Q: What is the target, and where does the binder sit on it?

A: It is a WGR domain-containing protein from Methylobacterium tardum, possibly just one domain of it. The site spans several strands and a helix, which a nanobody engages mainly through its CDR3 loop.

Q: Here is the target: MQSQCVTYRVLERLDGRFDIEVTGTNGFTVQREGFTSVTEADAALRDLRAALSIRRWHLVPQGGPALA

And the starting nanobody: QVQLVESGGGLVQAGGSLRLSCAASGRTSSLYAMGWFRQAPGKEREFVAAIRLSGGTTYYADSVKGRFTISRDNAKNTVYLQMNSLKPEDTAVYYCAASWFSSSSYRNELPYAYWGQGTQVTVSS

Backbone model:
């Protein structure tokens, strides 16, 4: 099994919106910006996790067990 | 959710042409870019071409520049890969992919949350 763990964090912007940042194993980052609430960001993370699991990529919180 | 379906693959002699299509359905307004990757037997998957869905900026791997053209029809949520002057080295499964993320580069796989099942392209010498 290809073990690829990508990490995420949710960042609050100065305007009160939230961004999802995902970091790959080589440190490259991508962003999805402008969520109006943590609830909206969390829903998007669930959808993303499902999509990535098909590729056997595991979405973990930054500092999660796969990084230890 | 976004689903991607590739079509247009097949067998072709060296020097020939094929046009691949990728139809996207579902929440397609959320996508930032679409692109093509390919994987030959025994090799790692590699970037081929991508297009930003806003502004239309295109990206190509050096190995296909001047031979392949990526284009899009946003009204039909479809991107195309026109492949000309095909070589045996182009033989691979070609995957369509779509980026849900904003990224500084669409040449690596990380931005592409959604992937098609792939279509086989075989170029005989």
């Amino acid at each position: 099994m290809q073990s690829q763990c990508v990490t995420y964090r949710v960042l609050e912007r100065l305007d009160g919106r939230f961004d999802i940042e995902v970091t790959g194993t080589n440190g490259f980052t991508v962003q999805r910006e402008g969520f109006t609430s943590v609830t909206e960001a969390d829903a998007a993370l669930r959808d993303l996790r499902a999509a990535l699991s098909i590729r056997r990529w595991h979405l973990v919180p930054q500092g999660g067990p796969a990084l230890a | 959710q976004v689903q991607l379906v590739e079509s247009g693959g097949g067998l072709v002699q060296a020097g020939g042409s094929l046009r691949l299509s990728c139809a996207a359905s579902g929440r397609t307004s959320s996508l930032y870019a679409m692109g093509w990757f390919r994987q030959a037997p025994g090799k790692e998957r590699e970037f081929v071409a991508a297009i930003r869905l806003s502004g239309g900026t295109t990206y190509y791997a050096d190995s296909v520049k001047g031979r392949f053209t990526i284009s899009r029809d946003n009204a039909k949520n479809t991107v195309y890969l026109q492949m000309n002057s095909l070589k045996p080295e182009d033989t691979a499964v070609y995957y369509c992919a779509a980026s849900w993320f904003s990224s500084s580069s669409y040449r690596n796989e990380l931005p592409y949350a959604y992937w098609g099942q792939g279509t086989q392209v075989t170029v005989s010498s």

How are its mutants judged?

A: Each is compared with the best design so far. Both the structures and the changes in binding are computed, not measured. Numbering runs sequentially along each chain, without an antibody scheme.

Q: What do F101L and A113E do in CDR3?

A: Predicted binding is greatly reduced. F101 lies against target V22, V30, Q31, R32 and L48, while A113 grazes the helix. The mutant cannot be placed reliably, so lost aromatic packing and an awkward new charge are only possible causes.

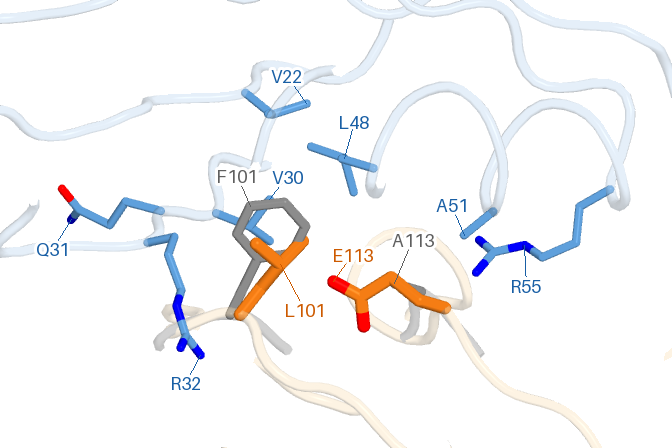
F101L and A113E, with old side chains in gray, new ones in orange, and target residues including V30, R32 and L48 in blue. The close-ups each come from a single predicted structure, whose polar contacts are dashed; the discussion ignores those that don't recur across predictions.

Q: What about S102L, S103L, N108Y and P111Y?

A: They are predicted to be strongly deleterious. Originally, S102 makes a backbone hydrogen bond with target Q31, and the others lie by target F28 or V30. Larger side chains may crowd these strands, but no dependable structure emerges to show it.

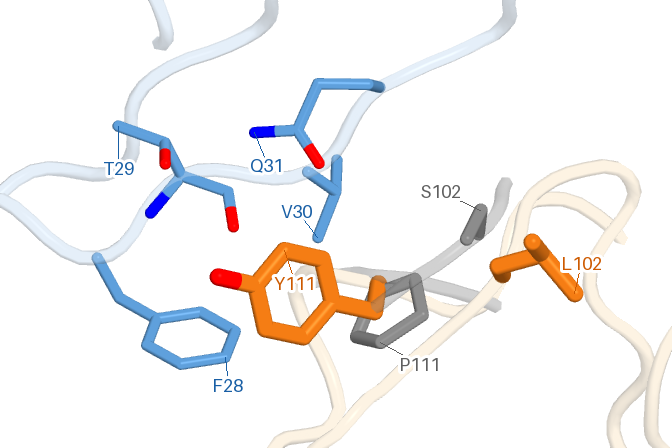
P111Y and S102L, laid onto the earlier design's pose, beside target F28, V30 and Q31.

Q: And S102R with E109F?

A: Predicted binding is improved, and both are kept. R102 retains the backbone bond to target Q31 and adds a salt bridge to target E33. F109 trades glutamate's salt bridge with target R55 for packing on target L52, I54, R55 and W57, a largely nonpolar patch suited to a ring. The nanobody also shifts, and its framework R45 exchanges a like-charge encounter with target R55 for a backbone hydrogen bond. Either mutation could drive the gain.

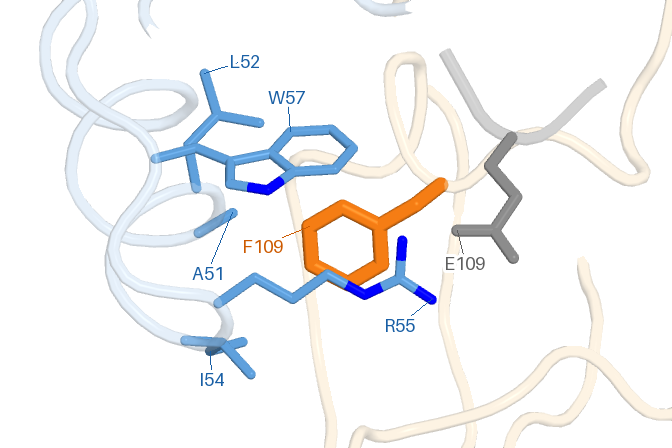
E109F with target L52, I54, R55 and W57.

Q: How do R102L and Y112M fare?

A: Predicted binding is sharply reduced, and the mutant's placement is uncertain. Leucine cannot form the salt bridge to target E33, a plausible cost. Y112 only brushes the target helix, though it might support the loop.

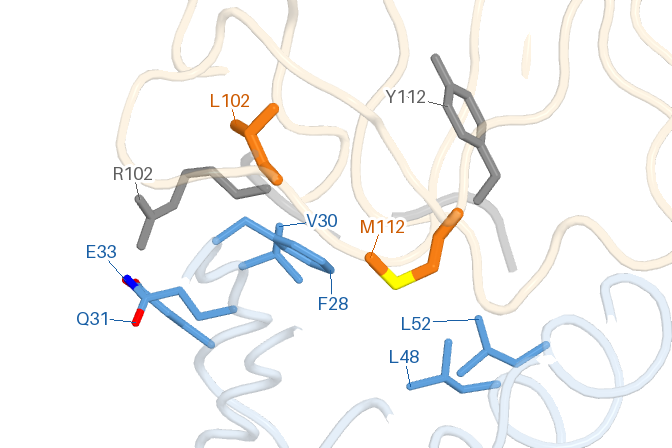
Y112M and R102L with target Q31, E33, L48 and L52.

Q: What happens with F109W and Y114L?

A: The pair is predicted to be highly deleterious. W109 stays on the same patch but misses target I54. L114 loses the tyrosine's hydrogen bond and packing with target D47, as might be expected without its hydroxyl and ring. Binder L110 also leaves target F28.

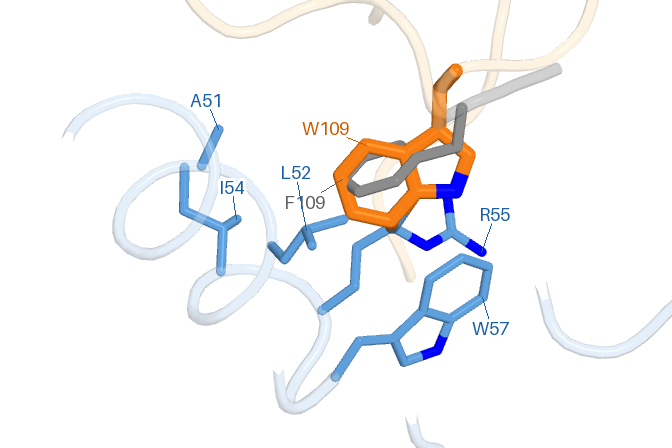
F109W with target L52, I54, R55 and W57.

Q: What about F101W with P111G?

A: These are predicted to be beneficial, and both carry forward. W101 keeps the phenylalanine's contacts and also reaches target A44 and L45, suggesting that the larger ring better fills the hydrophobic space between strands and helix. G111 only skims target V30, where proline packed. Glycine may let the loop settle, but the two effects are not separated.

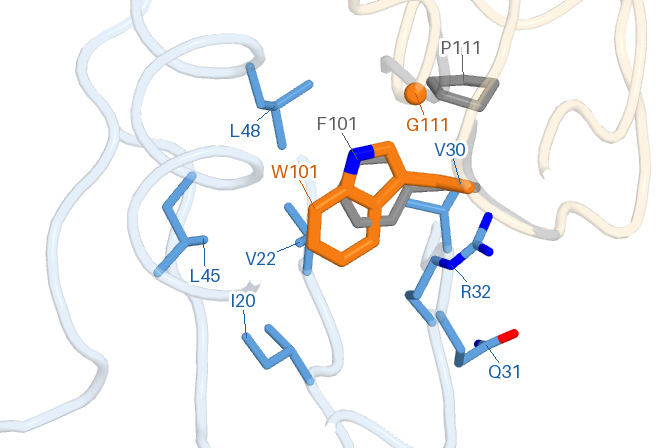
F101W and P111G with target I20, V22, V30, L45 and L48.

Q: And S30M in CDR1 with L53W in CDR2?

A: Predicted binding is essentially unchanged, so the pair is not adopted. M30 keeps a backbone hydrogen bond to target R32 and adds packing there, while binder W100 loses target F35 and A44. Neither residue at binder position 53 makes lasting contact.

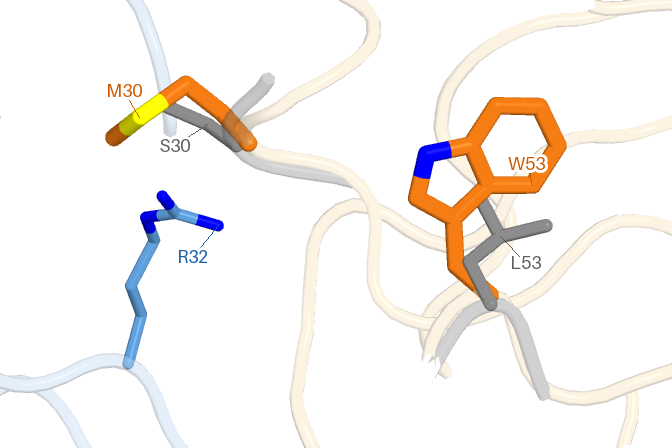
S30M and L53W with target R32.

Q: What do Y32F, S105G, A113K and Y114L do?

A: Predicted binding is greatly reduced, with no trustworthy arrangement of the complex. Beforehand, Y32 rests on target R32, S105 on target F28, and A113 and Y114 on target D47. Y114L again removes the hydroxyl available to that aspartate, making it a suspect among the four.

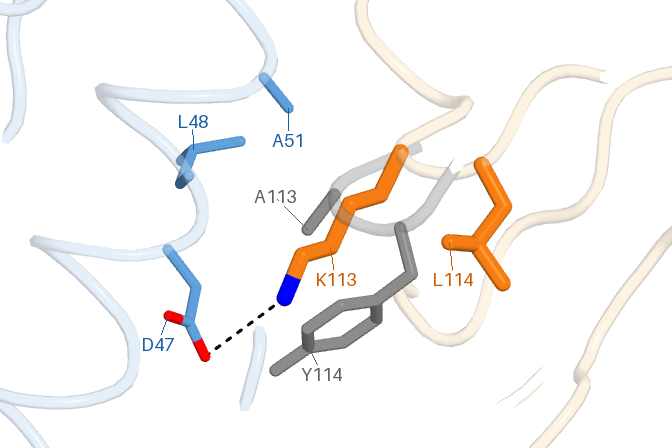
A113K and Y114L with target D47, L48 and A51.

Q: How about S30M with S103A?

A: This mutant is predicted to be strongly deleterious. M30 again adds packing on target R32, and A103, like serine, only grazes the strands. The contacts do not explain the drop.

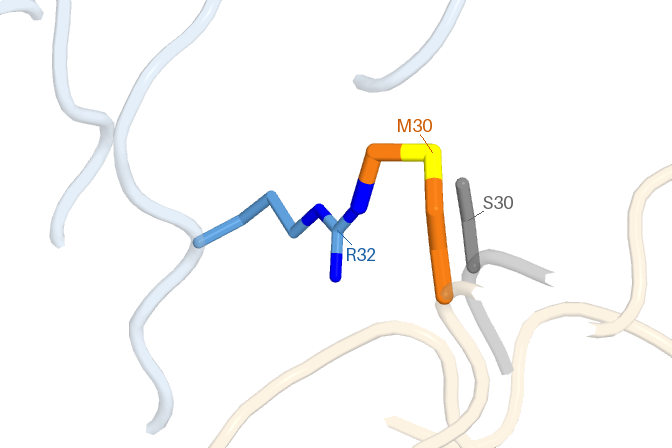
S30M with target R32.

Q: And S105Y with G111R?

A: Predicted binding is much reduced. Small residues beside target F28 and V30 become bulky ones, one of them charged. Crowding on this nonpolar surface is plausible, though the mutant has no reliable bound structure.

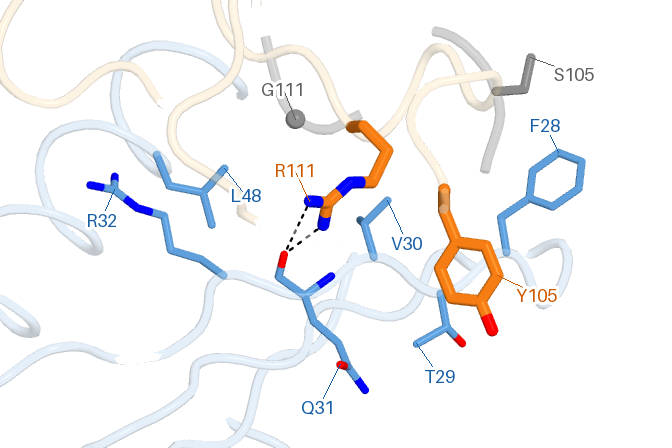
G111R and S105Y with target F28, V30 and L48.

Q: What comes of S30M, L53W, S99A and S105N together?

A: Predicted binding is improved, and all four join the best design so far. M30 packs against target R32, N105 meets target F28 as serine did, and W53 and A99 make no persistent contact. Since S30M with L53W is predicted to be neutral, adding S99A, S105N or both appears to make the difference. The contacts do not show how.

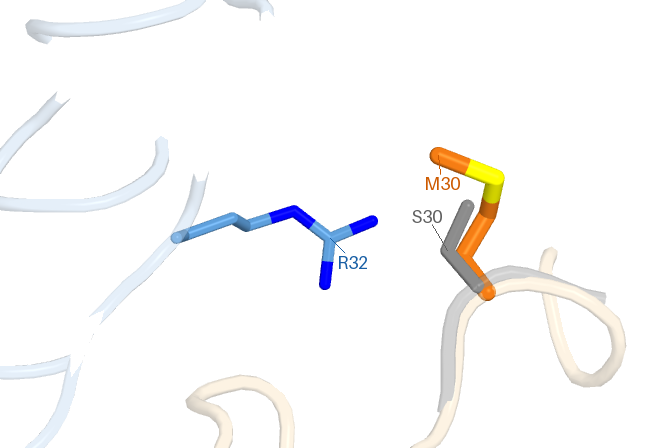
S30M beside target R32.

Q: What about L110F with G111S?

A: They are predicted to be very deleterious. L110 nestles among target V6, V22, G24, F28 and V30. F110 keeps only F28 of these and meets target L52 and W57 instead, while binder F109 loses that tryptophan. The ring may not fit the leucine's niche. S111 makes only light contact but could alter the loop's shape.

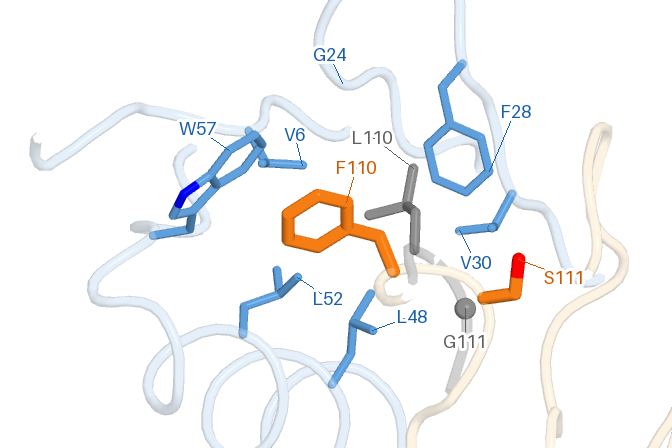
L110F and G111S with target V6, F28, V30, L52 and W57.

Q: How do Y32I and Y112M do?

A: Predicted binding is heavily reduced, and the nanobody has no clear placement. The tyrosines make only glancing contact, with target R32 and A51 respectively, so direct contacts explain little.

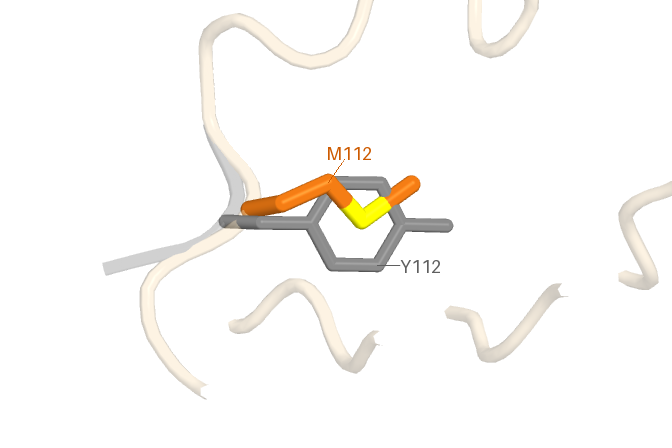
Y112M, with no target residue close enough to be drawn.

Q: And W100I with W101F?

A: Predicted binding is reduced. I100 keeps the backbone bond to target R32 but packs on target A44 instead of that arginine. F101 loses target V22 and L45, consistent with a smaller ring filling the space less fully. Binder R45 also returns to its like-charge encounter with target R55.

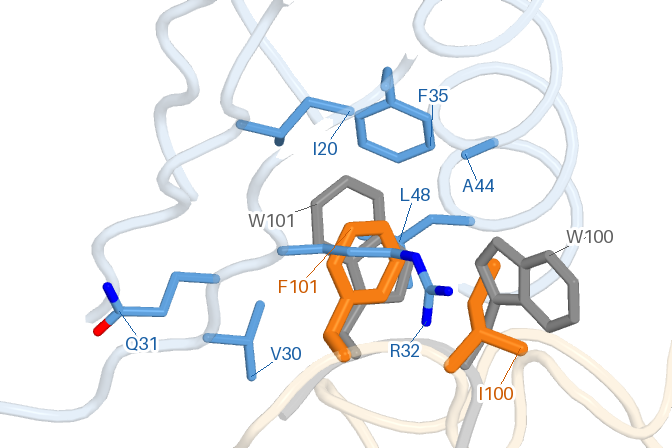
W101F and W100I with target I20, V30, R32, A44 and L48.

Q: What do F109L, L110I, G111N and Y112W do?

A: The set is predicted to be severely deleterious. It replaces F109 on the patch around target L52 and L110 on the strands, and enlarges two lightly contacting neighbors. Shape may matter as well as hydrophobicity, but without a credible complex the cause stays open.

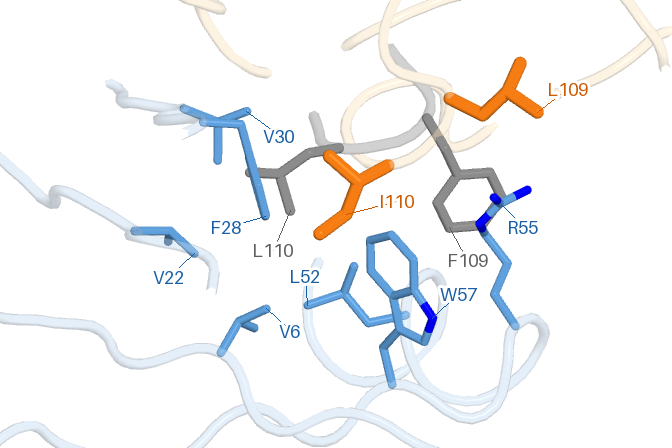
L110I and F109L with target V6, V22, F28, L52 and W57.

Q: And N105T with G111F?

A: Predicted binding is greatly reduced, and the mutant's position is unresolved. N105 lies on target F28, and G111 just reaches target V30. Every mutant replacing this glycine fares badly, suggesting a need for space or backbone freedom, although each carries other mutations too.

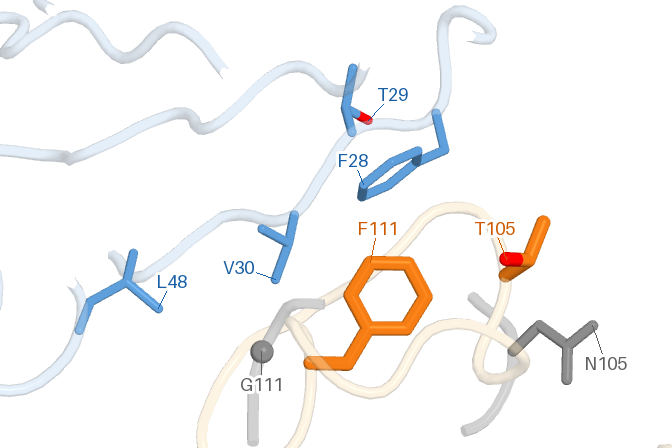
G111F and N105T with target F28, V30 and L48.

Q: Which design is best overall?

A: The one carrying S30M, L53W, S99A, F101W, S102R, S105N, E109F and P111G. Its predicted binding is greatly improved over the start, and its interface is modelled with confidence.

Its sequence is: QVQLVESGGGLVQAGGSLRLSCAASGRTSMLYAMGWFRQAPGKEREFVAAIRWSGGTTYYADSVKGRFTISRDNAKNTVYLQMNSLKPEDTAVYYCAAAWWRSSNYRNFLGYAYWGQGTQVTVSS

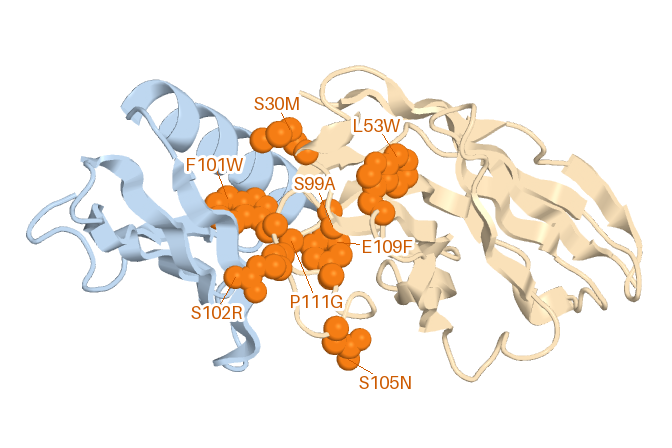
The final complex, with the target pale blue, the binder pale orange, and side chains that differ from the start as orange spheres.

Q: What does this target want from a binder?

A: The predictions favor well-fitted hydrophobic side chains in CDR3: tryptophan at 101 between strands and helix, phenylalanine at 109 by target L52 and W57, and leucine at 110 on the strands. Around them, binder W100 and M30 hold target R32, R102 pairs with target Q31 and E33, and Y114 hydrogen-bonds to target D47.

They also favor glycine at binder position 111, and disfavor mutants that add bulk there, shrink the ring at 101, reshape 109 or 110, remove the charge at 102, or replace Y32, Y112 or Y114. Because the mutations come in groups, each single-position preference remains an inference.